# Reading a nanobody's interface with glyoxalase

The starting design is a 125-residue nanobody that rests all three of its CDR loops, and a little framework, against strands and loops of a glyoxalase from Gammaproteobacteria.

Target sequence: MREQAENFVMHLLVEDVDAWHRHLSESGLTERFAVRMGDLVDQPWGMREFVLFDPSGVLWHIAQNI

Starting nanobody: QVQLVESGGGSVQAGGSLRLSCAASGTTSSIYMVGWFRQAPGKEREGVAALNIGSGFTYYADSVKGRFTVSLDNAKNTVYLQMNSLKPEDTALYYCAAYRLLNGDGYVGITIAYWGQGTQVTVSA

Folding the sequences together gives this model.
Amino acid sequence: MREQAENFVMHLLVEDVDAWHRHLSESGLTERFAVRMGDLVDQPWGMREFVLFDPSGVLWHIAQNI
Amino acid sequence: QVQLVESGGGSVQAGGSLRLSCAASGTTSSIYMVGWFRQAPGKEREGVAALNIGSGFTYYADSVKGRFTVSLDNAKNTVYLQMNSLKPEDTALYYCAAYRLLNGDGYVGITIAYWGQGTQVTVSA
């Protein structure tokens, strides 16, 4: 069973998920701030998203309706 | 190891309702998300709905929004798909799938790790 902090999952709906992914990738966050970021994926339920672990262990789904 | 068993399929007239169940067993604490999929004869399998186990957040394909609802009974390790206002085009073999969260070397993401065998839904005009 995951710890309480690891069980926090946040969902952020954005207008342009590709721009968000590009900006965060270019920001150096993964190298500088213990951030882990996944690739963009077109999910079968009509969302284009990526996931991101922040330094506190919160998992973010950053997604756009497609 | 996770096993998924769907049930609740059957035949119903258009406008009717059915509730599908996806009962999970095994190491169910490893399940991150559960998705519902369907495949009609001659068509590719398509995603219908999904539920994030931890957050409770739900996702729906446009074709079923407002008609289908996914929910969790955590005590029974069972995810439900409530299907209302059924149409003939909803006729398909319905599957559930369990996603795992991968957070390893070089990859962070979710992937389908287990599939159920499917349950048939038939909607007559």
């Amino acid at each position: 069973m995951r710890e309480q902090a690891e069980n926090f999952v946040m969902h952020l709906l954005v207008e342009d998920v590709d721009a968000w992914h590009r900006h965060l990738s270019e920001s150096g966050l993964t190298e500088r701030f213990a951030v882990r970021m996944g690739d963009l994926v077109d999910q079968p339920w009509g969302m284009r998203e990526f996931v991101l672990f922040d330094p506190s262990g919160v998992l973010w789904h950053i997604a756009q309706n497609i | 190891q996770v096993q998924l068993v769907e049930s609740g399929g059957g035949s119903v007239q258009a406008g009717g309702s059915l509730r599908l169940s996806c009962a999970a067993s095994g190491t169910t604490s490893s399940i991150y998300m559960v998705g519902w999929f369907r495949q009609a004869p001659g068509k590719e399998r398509e995603g219908v709905a999904a539920l994030n186990i931890g957050s409770g957040f739900t996702y729906y394909a446009d074709s079923v929004k407002g008609r289908f609802t996914v929910s969790l009974d955590n005590a029974k390790n069972t995810v439900y798909l409530q299907m209302n206002s059924l149409k003939p085009e909803d006729t398909a073999l319905y599957y559930c799938a369990a996603y795992r969260l991968l957070n390893g070397d070089g990859y962070v993401g979710i992937t389908i790790a287990y599939w159920g065998q499917g349950t048939q839904v038939t909607v007559s005009a």

Residues are numbered sequentially along each chain, without an antibody numbering scheme. Every structure and binding change here is a computational prediction, not an experimental observation.

The target's loop residue W45 is surrounded by the binder's M33, A50, Y59, Y99 and I110. CDR2 lies over the target's strand residues V9 and H11, CDR1 meets its L59 and H61, and CDR3 reaches across to its F53 and R36. Each mutant is made from, and compared with, the best design so far, called the working design.

## CDR1 and CDR3 contacts

What happens when Y32R puts a flexible, charged side chain in place of a CDR1 ring?

Result: The mutant is less likely to bind, by the model. The tyrosine lies against the target's L59 and H61 and hydrogen-bonds to H61, whereas the arginine version cannot be placed reliably. Arginine is probably a poor substitute for a flat ring with a polar tip.

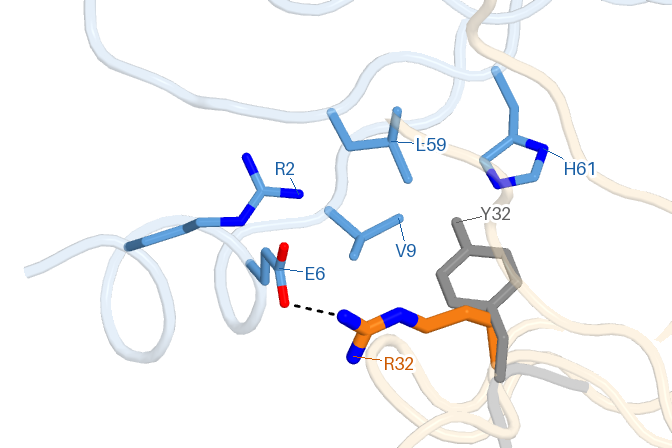
Y32R near target R2, E6, V9, L59 and H61, with the old side chain in gray, the new one in orange and target residues in blue. The close-ups each come from a single predicted structure, whose polar contacts are dashed; some don't hold up in repeat predictions, and the text doesn't count them.

How does CDR3 take G104K, which gives a glycine position a long side chain?

Result: Predicted binding is about the same, and the glycine stays. Its backbone hydrogen-bonds to the target's R36, which the lysine only grazes. That particular bond appears to be dispensable.

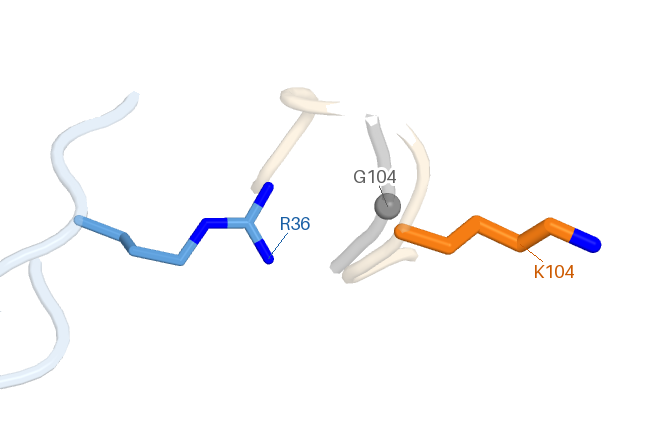
G104K beside target R36.

## Around the target's W45

What does Y99M do, exchanging a CDR3 ring for a flexible nonpolar chain?

Result: The two designs are about level by the score, so the tyrosine is kept. Methionine also leans on the target's W45. Elsewhere, binder G47 gains a backbone hydrogen bond with target P44, and binder F57 reaches target L13. In this setting, covering the tryptophan does not seem to require a ring.

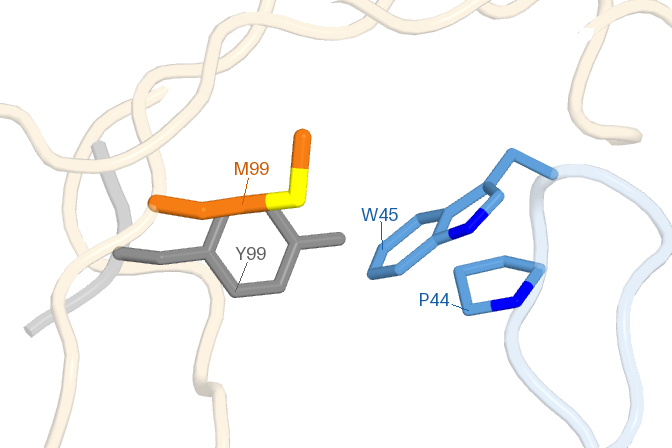
Y99M with target P44 and W45.

And M33L, which swaps one nonpolar CDR1 side chain for another?

Result: This mutation is predicted to improve binding, and it enters the working design. Both residues sit against the target's W45, so no new partner accounts for the gain. Leucine has fewer rotatable bonds than methionine and may give up less freedom when it settles on the ring.

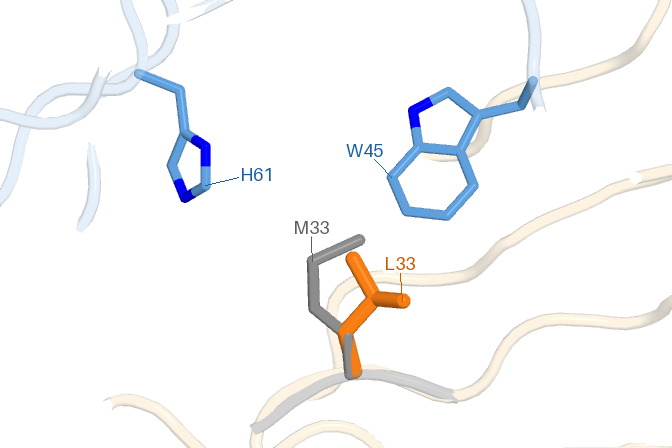
M33L with target W45 and H61.

## The target's histidines and their surroundings

In CDR2, how does F57H fare, with its smaller, more polar ring?

Result: By the model, the mutant is far less likely to bind. Phenylalanine rests on the target's H11, and with histidine no dependable binding arrangement emerges. The site may need a broad, nonpolar face.

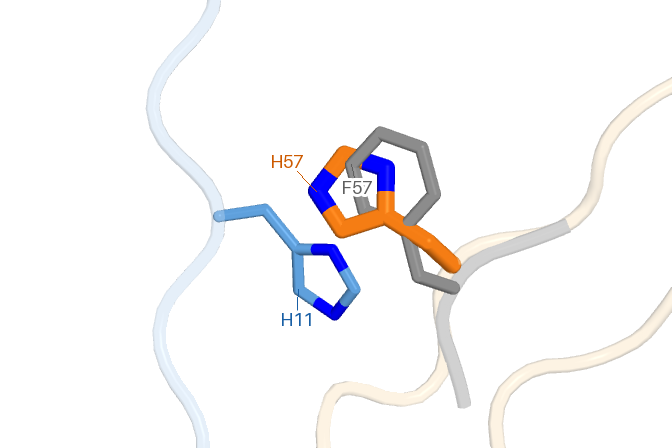
F57H near target H11, with the mutant laid onto the earlier design's pose.

What about F57L, which stays nonpolar but has no ring?

Result: It is far inferior by the score, and F57 remains. Again the model cannot settle on how the nanobody sits. Taken together, the two substitutions suggest that neither a ring nor hydrophobicity alone is enough against the target's H11, and phenylalanine offers both.

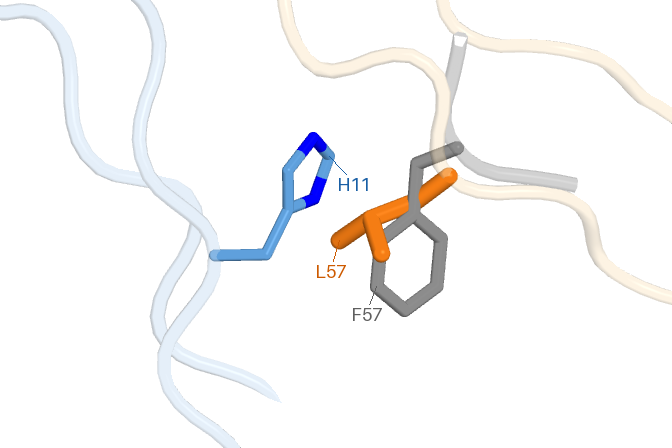
F57L near target H11, superimposed on the earlier design's pose.

Over in CDR3, what follows when I110M replaces a branched side chain with an unbranched one?

Result: The mutant is superior by the score, and I110M joins M33L in the working design. Isoleucine touches the target's W45, while methionine lies against its H61. The longer reach plausibly lets it cover that strand residue while other binder side chains still surround the tryptophan.

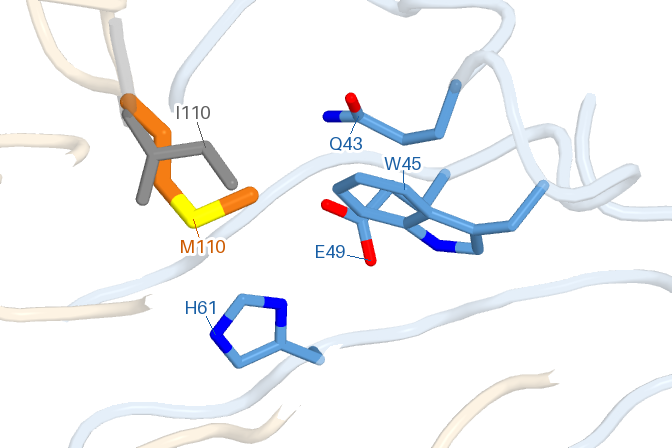
I110M among target Q43, W45, E49 and H61.

With M110 now in the binder, what does F57H do?

Result: Once more it is predicted to impair binding severely. The phenylalanine contact with target H11 gives way to a complex too uncertain to interpret. The preference for phenylalanine holds in both backgrounds.

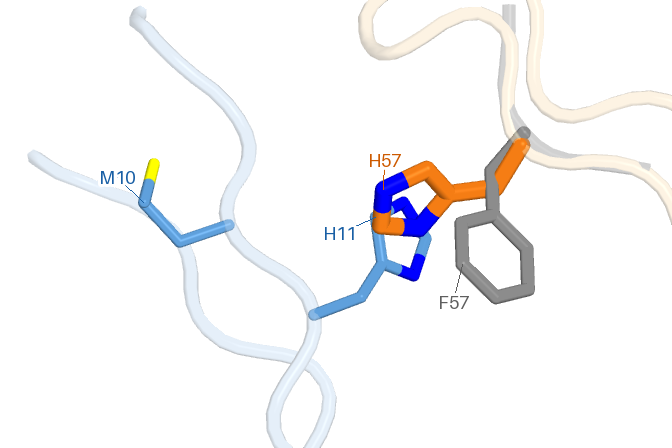
F57H near target M10 and H11, overlaid on the earlier design's pose.

What comes of Y99F, which removes just a hydroxyl group from CDR3?

Result: Binding becomes much less likely, by the model. The ring still meets the target's W45, while binder V108 shifts from target M37 and G38 to V51. The missing hydroxyl is an incomplete explanation, since methionine lacks it too and is tolerated, although in an earlier background. The CDR3 shift may matter, but the contacts leave the cause open.

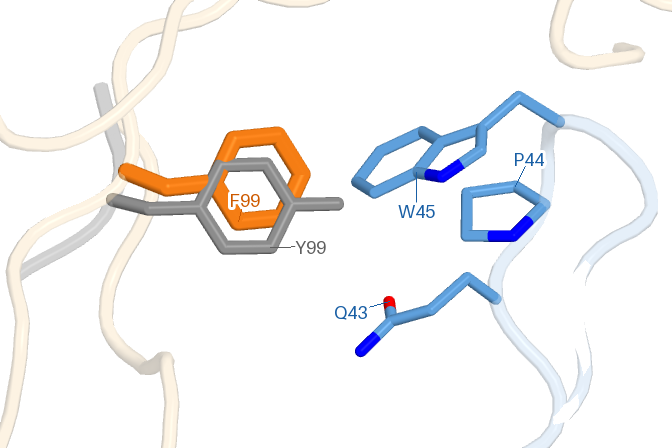
Y99F with target Q43, P44 and W45.

## The target's N-terminal stretch

How does the design respond to T28Y, a large ring early in CDR1?

Result: The mutant is inferior by the score and is set aside. Threonine only brushes the target's M1, and tyrosine makes fuller contact with it. That added contact does not explain the decline, though a chain end is often mobile and may offer little to hold.

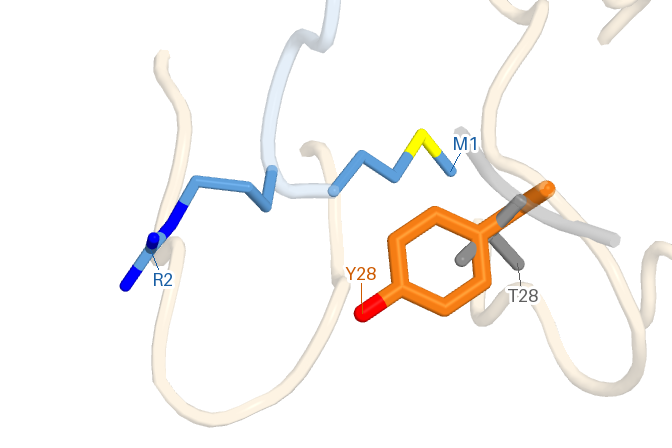
T28Y beside target M1 and R2.

What if G54R gives a CDR2 glycine a long, positive side chain?

Result: The model finds this mutant more likely to bind, and G54R is carried forward with M33L/I110M. Glycine hardly reaches the target's E6, whereas arginine lies along both E6 and V9. Binder Y59 loses its hydrogen bond to target H11, and binder L72 leaves target M1, but the new packing apparently outweighs these losses. Opposite charges could help, though this mutant alone cannot separate charge from packing.

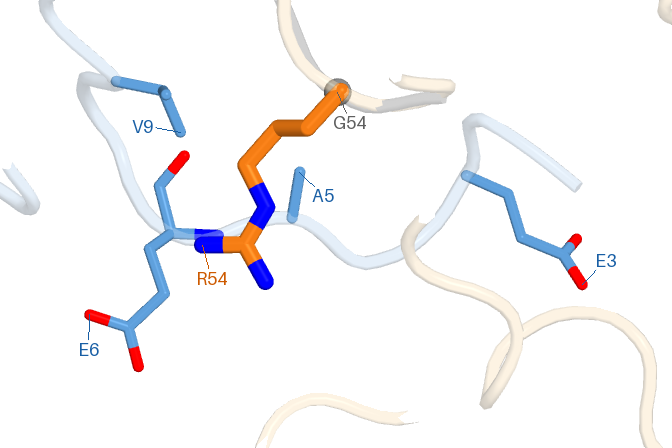
G54R with target E3, A5, E6 and V9.

## The center and rim of the interface

Back in CDR1, what is the effect of L33I, which moves a branch closer to the backbone?

Result: It is predicted to impair binding greatly, so leucine stays. Isoleucine still touches the target's W45, but contacts change elsewhere. Binder L101 leaves target F53, and binder V108 trades target G38 for V51. Binder F57 picks up target L13, and the backbone of binder Y107 hydrogen-bonds to target R36. The branch position may alter how the whole nanobody seats itself.

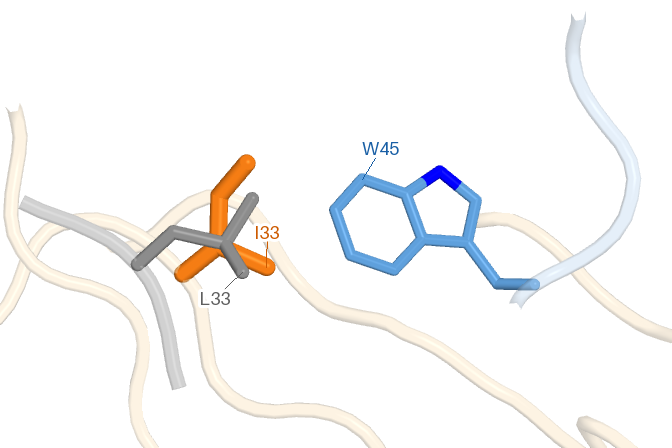
L33I against target W45.

What happens when Y107G strips an entire side chain from CDR3?

Result: The score hardly moves, and the working design keeps its tyrosine. Neither residue holds a lasting contact with the target, which probably explains why so large a change matters so little. Binder M110 gains contact with target W45, without evident benefit.

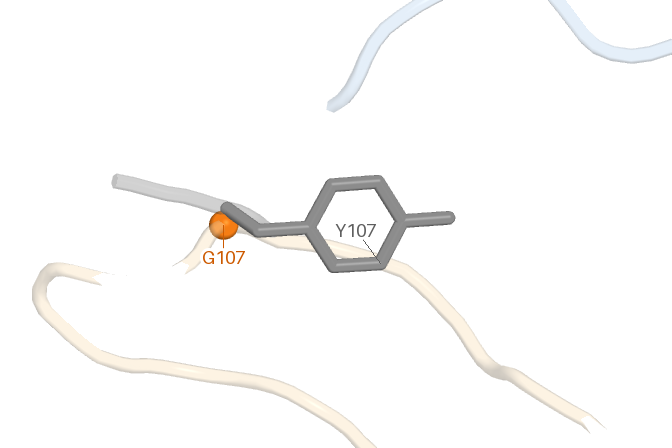
Y107G, with no target residue close enough to be drawn.

## CDR2 and its neighbors

How does R54V, short and uncharged, compare with the arginine in CDR2?

Result: It is about as likely to bind, by the model, and arginine is retained. Valine keeps the contact with the target's V9 and loses the one with E6. This suggests that the advantage over glycine comes more from covering V9 than from pairing charges.

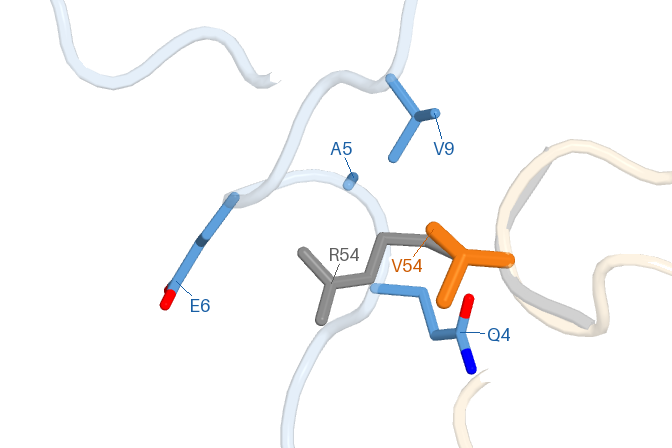
R54V with target Q4, A5, E6 and V9.

Nearby, what does N52S do by shortening a polar CDR2 side chain?

Result: The mutant is far inferior by the score. Asparagine lightly touches the target's V9, H11 and H61, while serine keeps no stable contact. Binder M110 gains contact with target W45. The penalty is large for such light contacts, so asparagine may fill space or support the loop in a way serine cannot.

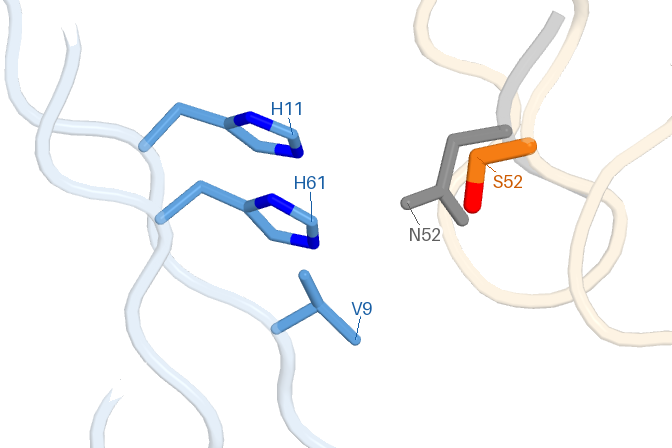
N52S with target V9, H11 and H61.

What about S29L, a larger, nonpolar residue in CDR1?

Result: Predicted binding is essentially unchanged, and serine stays. Serine skims the target's M1, while leucine rests against its E3. A nonpolar group probably gains little beside a charged residue so near the chain end.

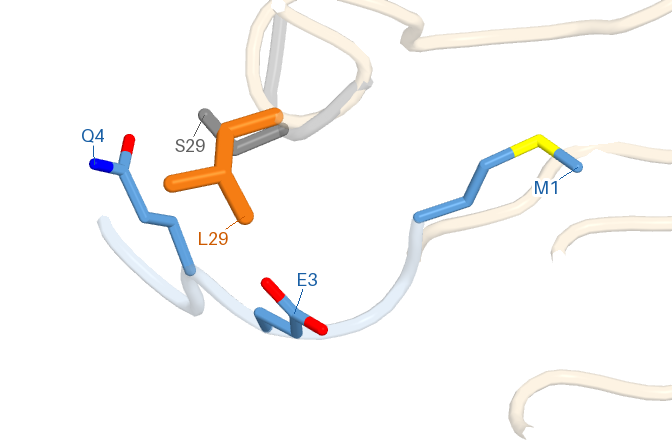
S29L near target M1, E3 and Q4.

Returning to CDR2, how does the longer, negatively charged N52E fare?

Result: It comes out about even by the score and is not adopted. Glutamate turns asparagine's light contacts with target H11 and H61 into hydrogen bonds. Binder Y59 also regains its bond to H11, and binder M110 touches target W45. However, binder R54 loses target E6 and V9, and binder S55 loses V9 as well. The gains and losses seem to cancel.

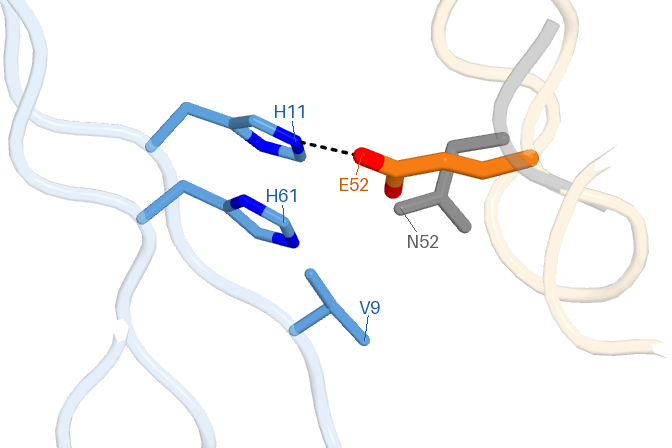
N52E with target V9, H11 and H61.

## Along CDR3

What does M110V do, putting a short, branched residue in place of methionine?

Result: The model makes this mutant much less likely to bind. Methionine lies against the target's H61, but valine scarcely reaches H61 or V51. New contacts from binder framework residues L72 and V79 to target M1 do not compensate. With isoleucine also inferior to methionine, the position appears to favor a long, unbranched chain.

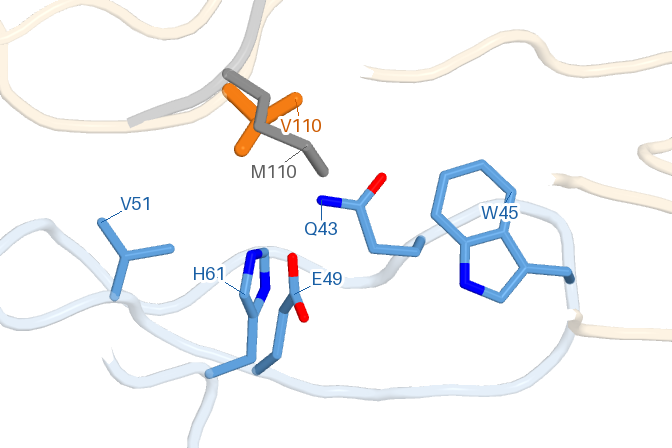
M110V among target Q43, W45, E49, V51 and H61.

And D105T, which takes a negative charge out of CDR3?

Result: It is predicted to impair binding sharply, and aspartate stays. Aspartate has only a glancing contact with the target's R36, yet the threonine mutant has no trustworthy placement. Attraction to that arginine or support for the loop's shape could be involved, but the contacts cannot tell us which, if either.

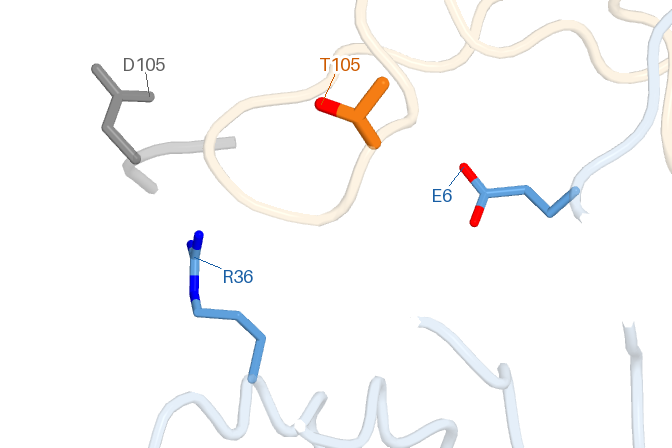
D105T with target E6 and R36, the mutant laid onto the earlier design's pose.

## The whole interface

The best design overall carries M33L/G54R/I110M. By the model it is far more likely to bind than the starting nanobody, and its interface is predicted with confidence.

Final sequence: QVQLVESGGGSVQAGGSLRLSCAASGTTSSIYLVGWFRQAPGKEREGVAALNIRSGFTYYADSVKGRFTVSLDNAKNTVYLQMNSLKPEDTALYYCAAYRLLNGDGYVGMTIAYWGQGTQVTVSA

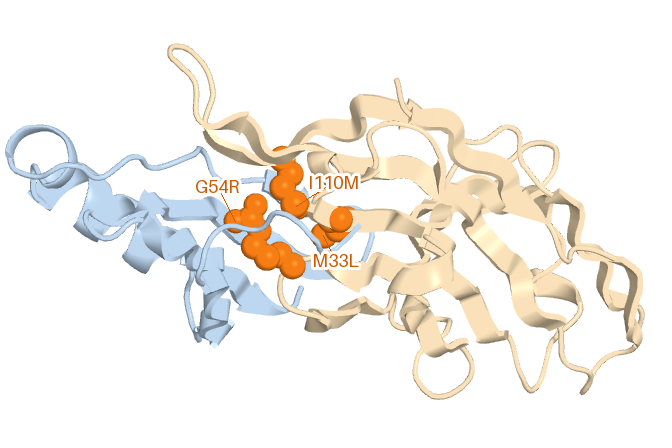
The final complex, with the target in pale blue, the binder in pale orange and the side chains that differ from the start as orange spheres.

So what does this target want from a binder? The predictions favor a closely fitted, largely nonpolar surround for the target's W45, supplied by binder L33, A50, Y59 and Y99, with binder F37 on the neighboring P44. Shape matters here: leucine is preferred at 33 over methionine and especially isoleucine. Position 99 accepts methionine in the starting background, but fares badly with phenylalanine in a later one.

Over the target's strands, they favor binder Y32 against L59 and H61, binder F57 and the hydrogen-bonding S55 at H11, and the long binder M110 reaching H61. Position 54 benefits from a side chain that covers target V9, whether arginine or valine, and position 52 suits a polar residue longer than serine. Around the target's F53 and R36, the favored design keeps nonpolar L101 and V108, hydrogen-bonding N103 and acidic D105, although of these only D105 is tested by mutation.

The predictions argue against replacing the binder's rings at 32 and 57, using side chains that branch next to the backbone at 33 or 110, and assuming that lightly contacting residues such as N52 and D105 are free to change. Extra bulk at binder positions 28 and 29 adds contact with the target's N-terminus but brings no predicted gain in binding.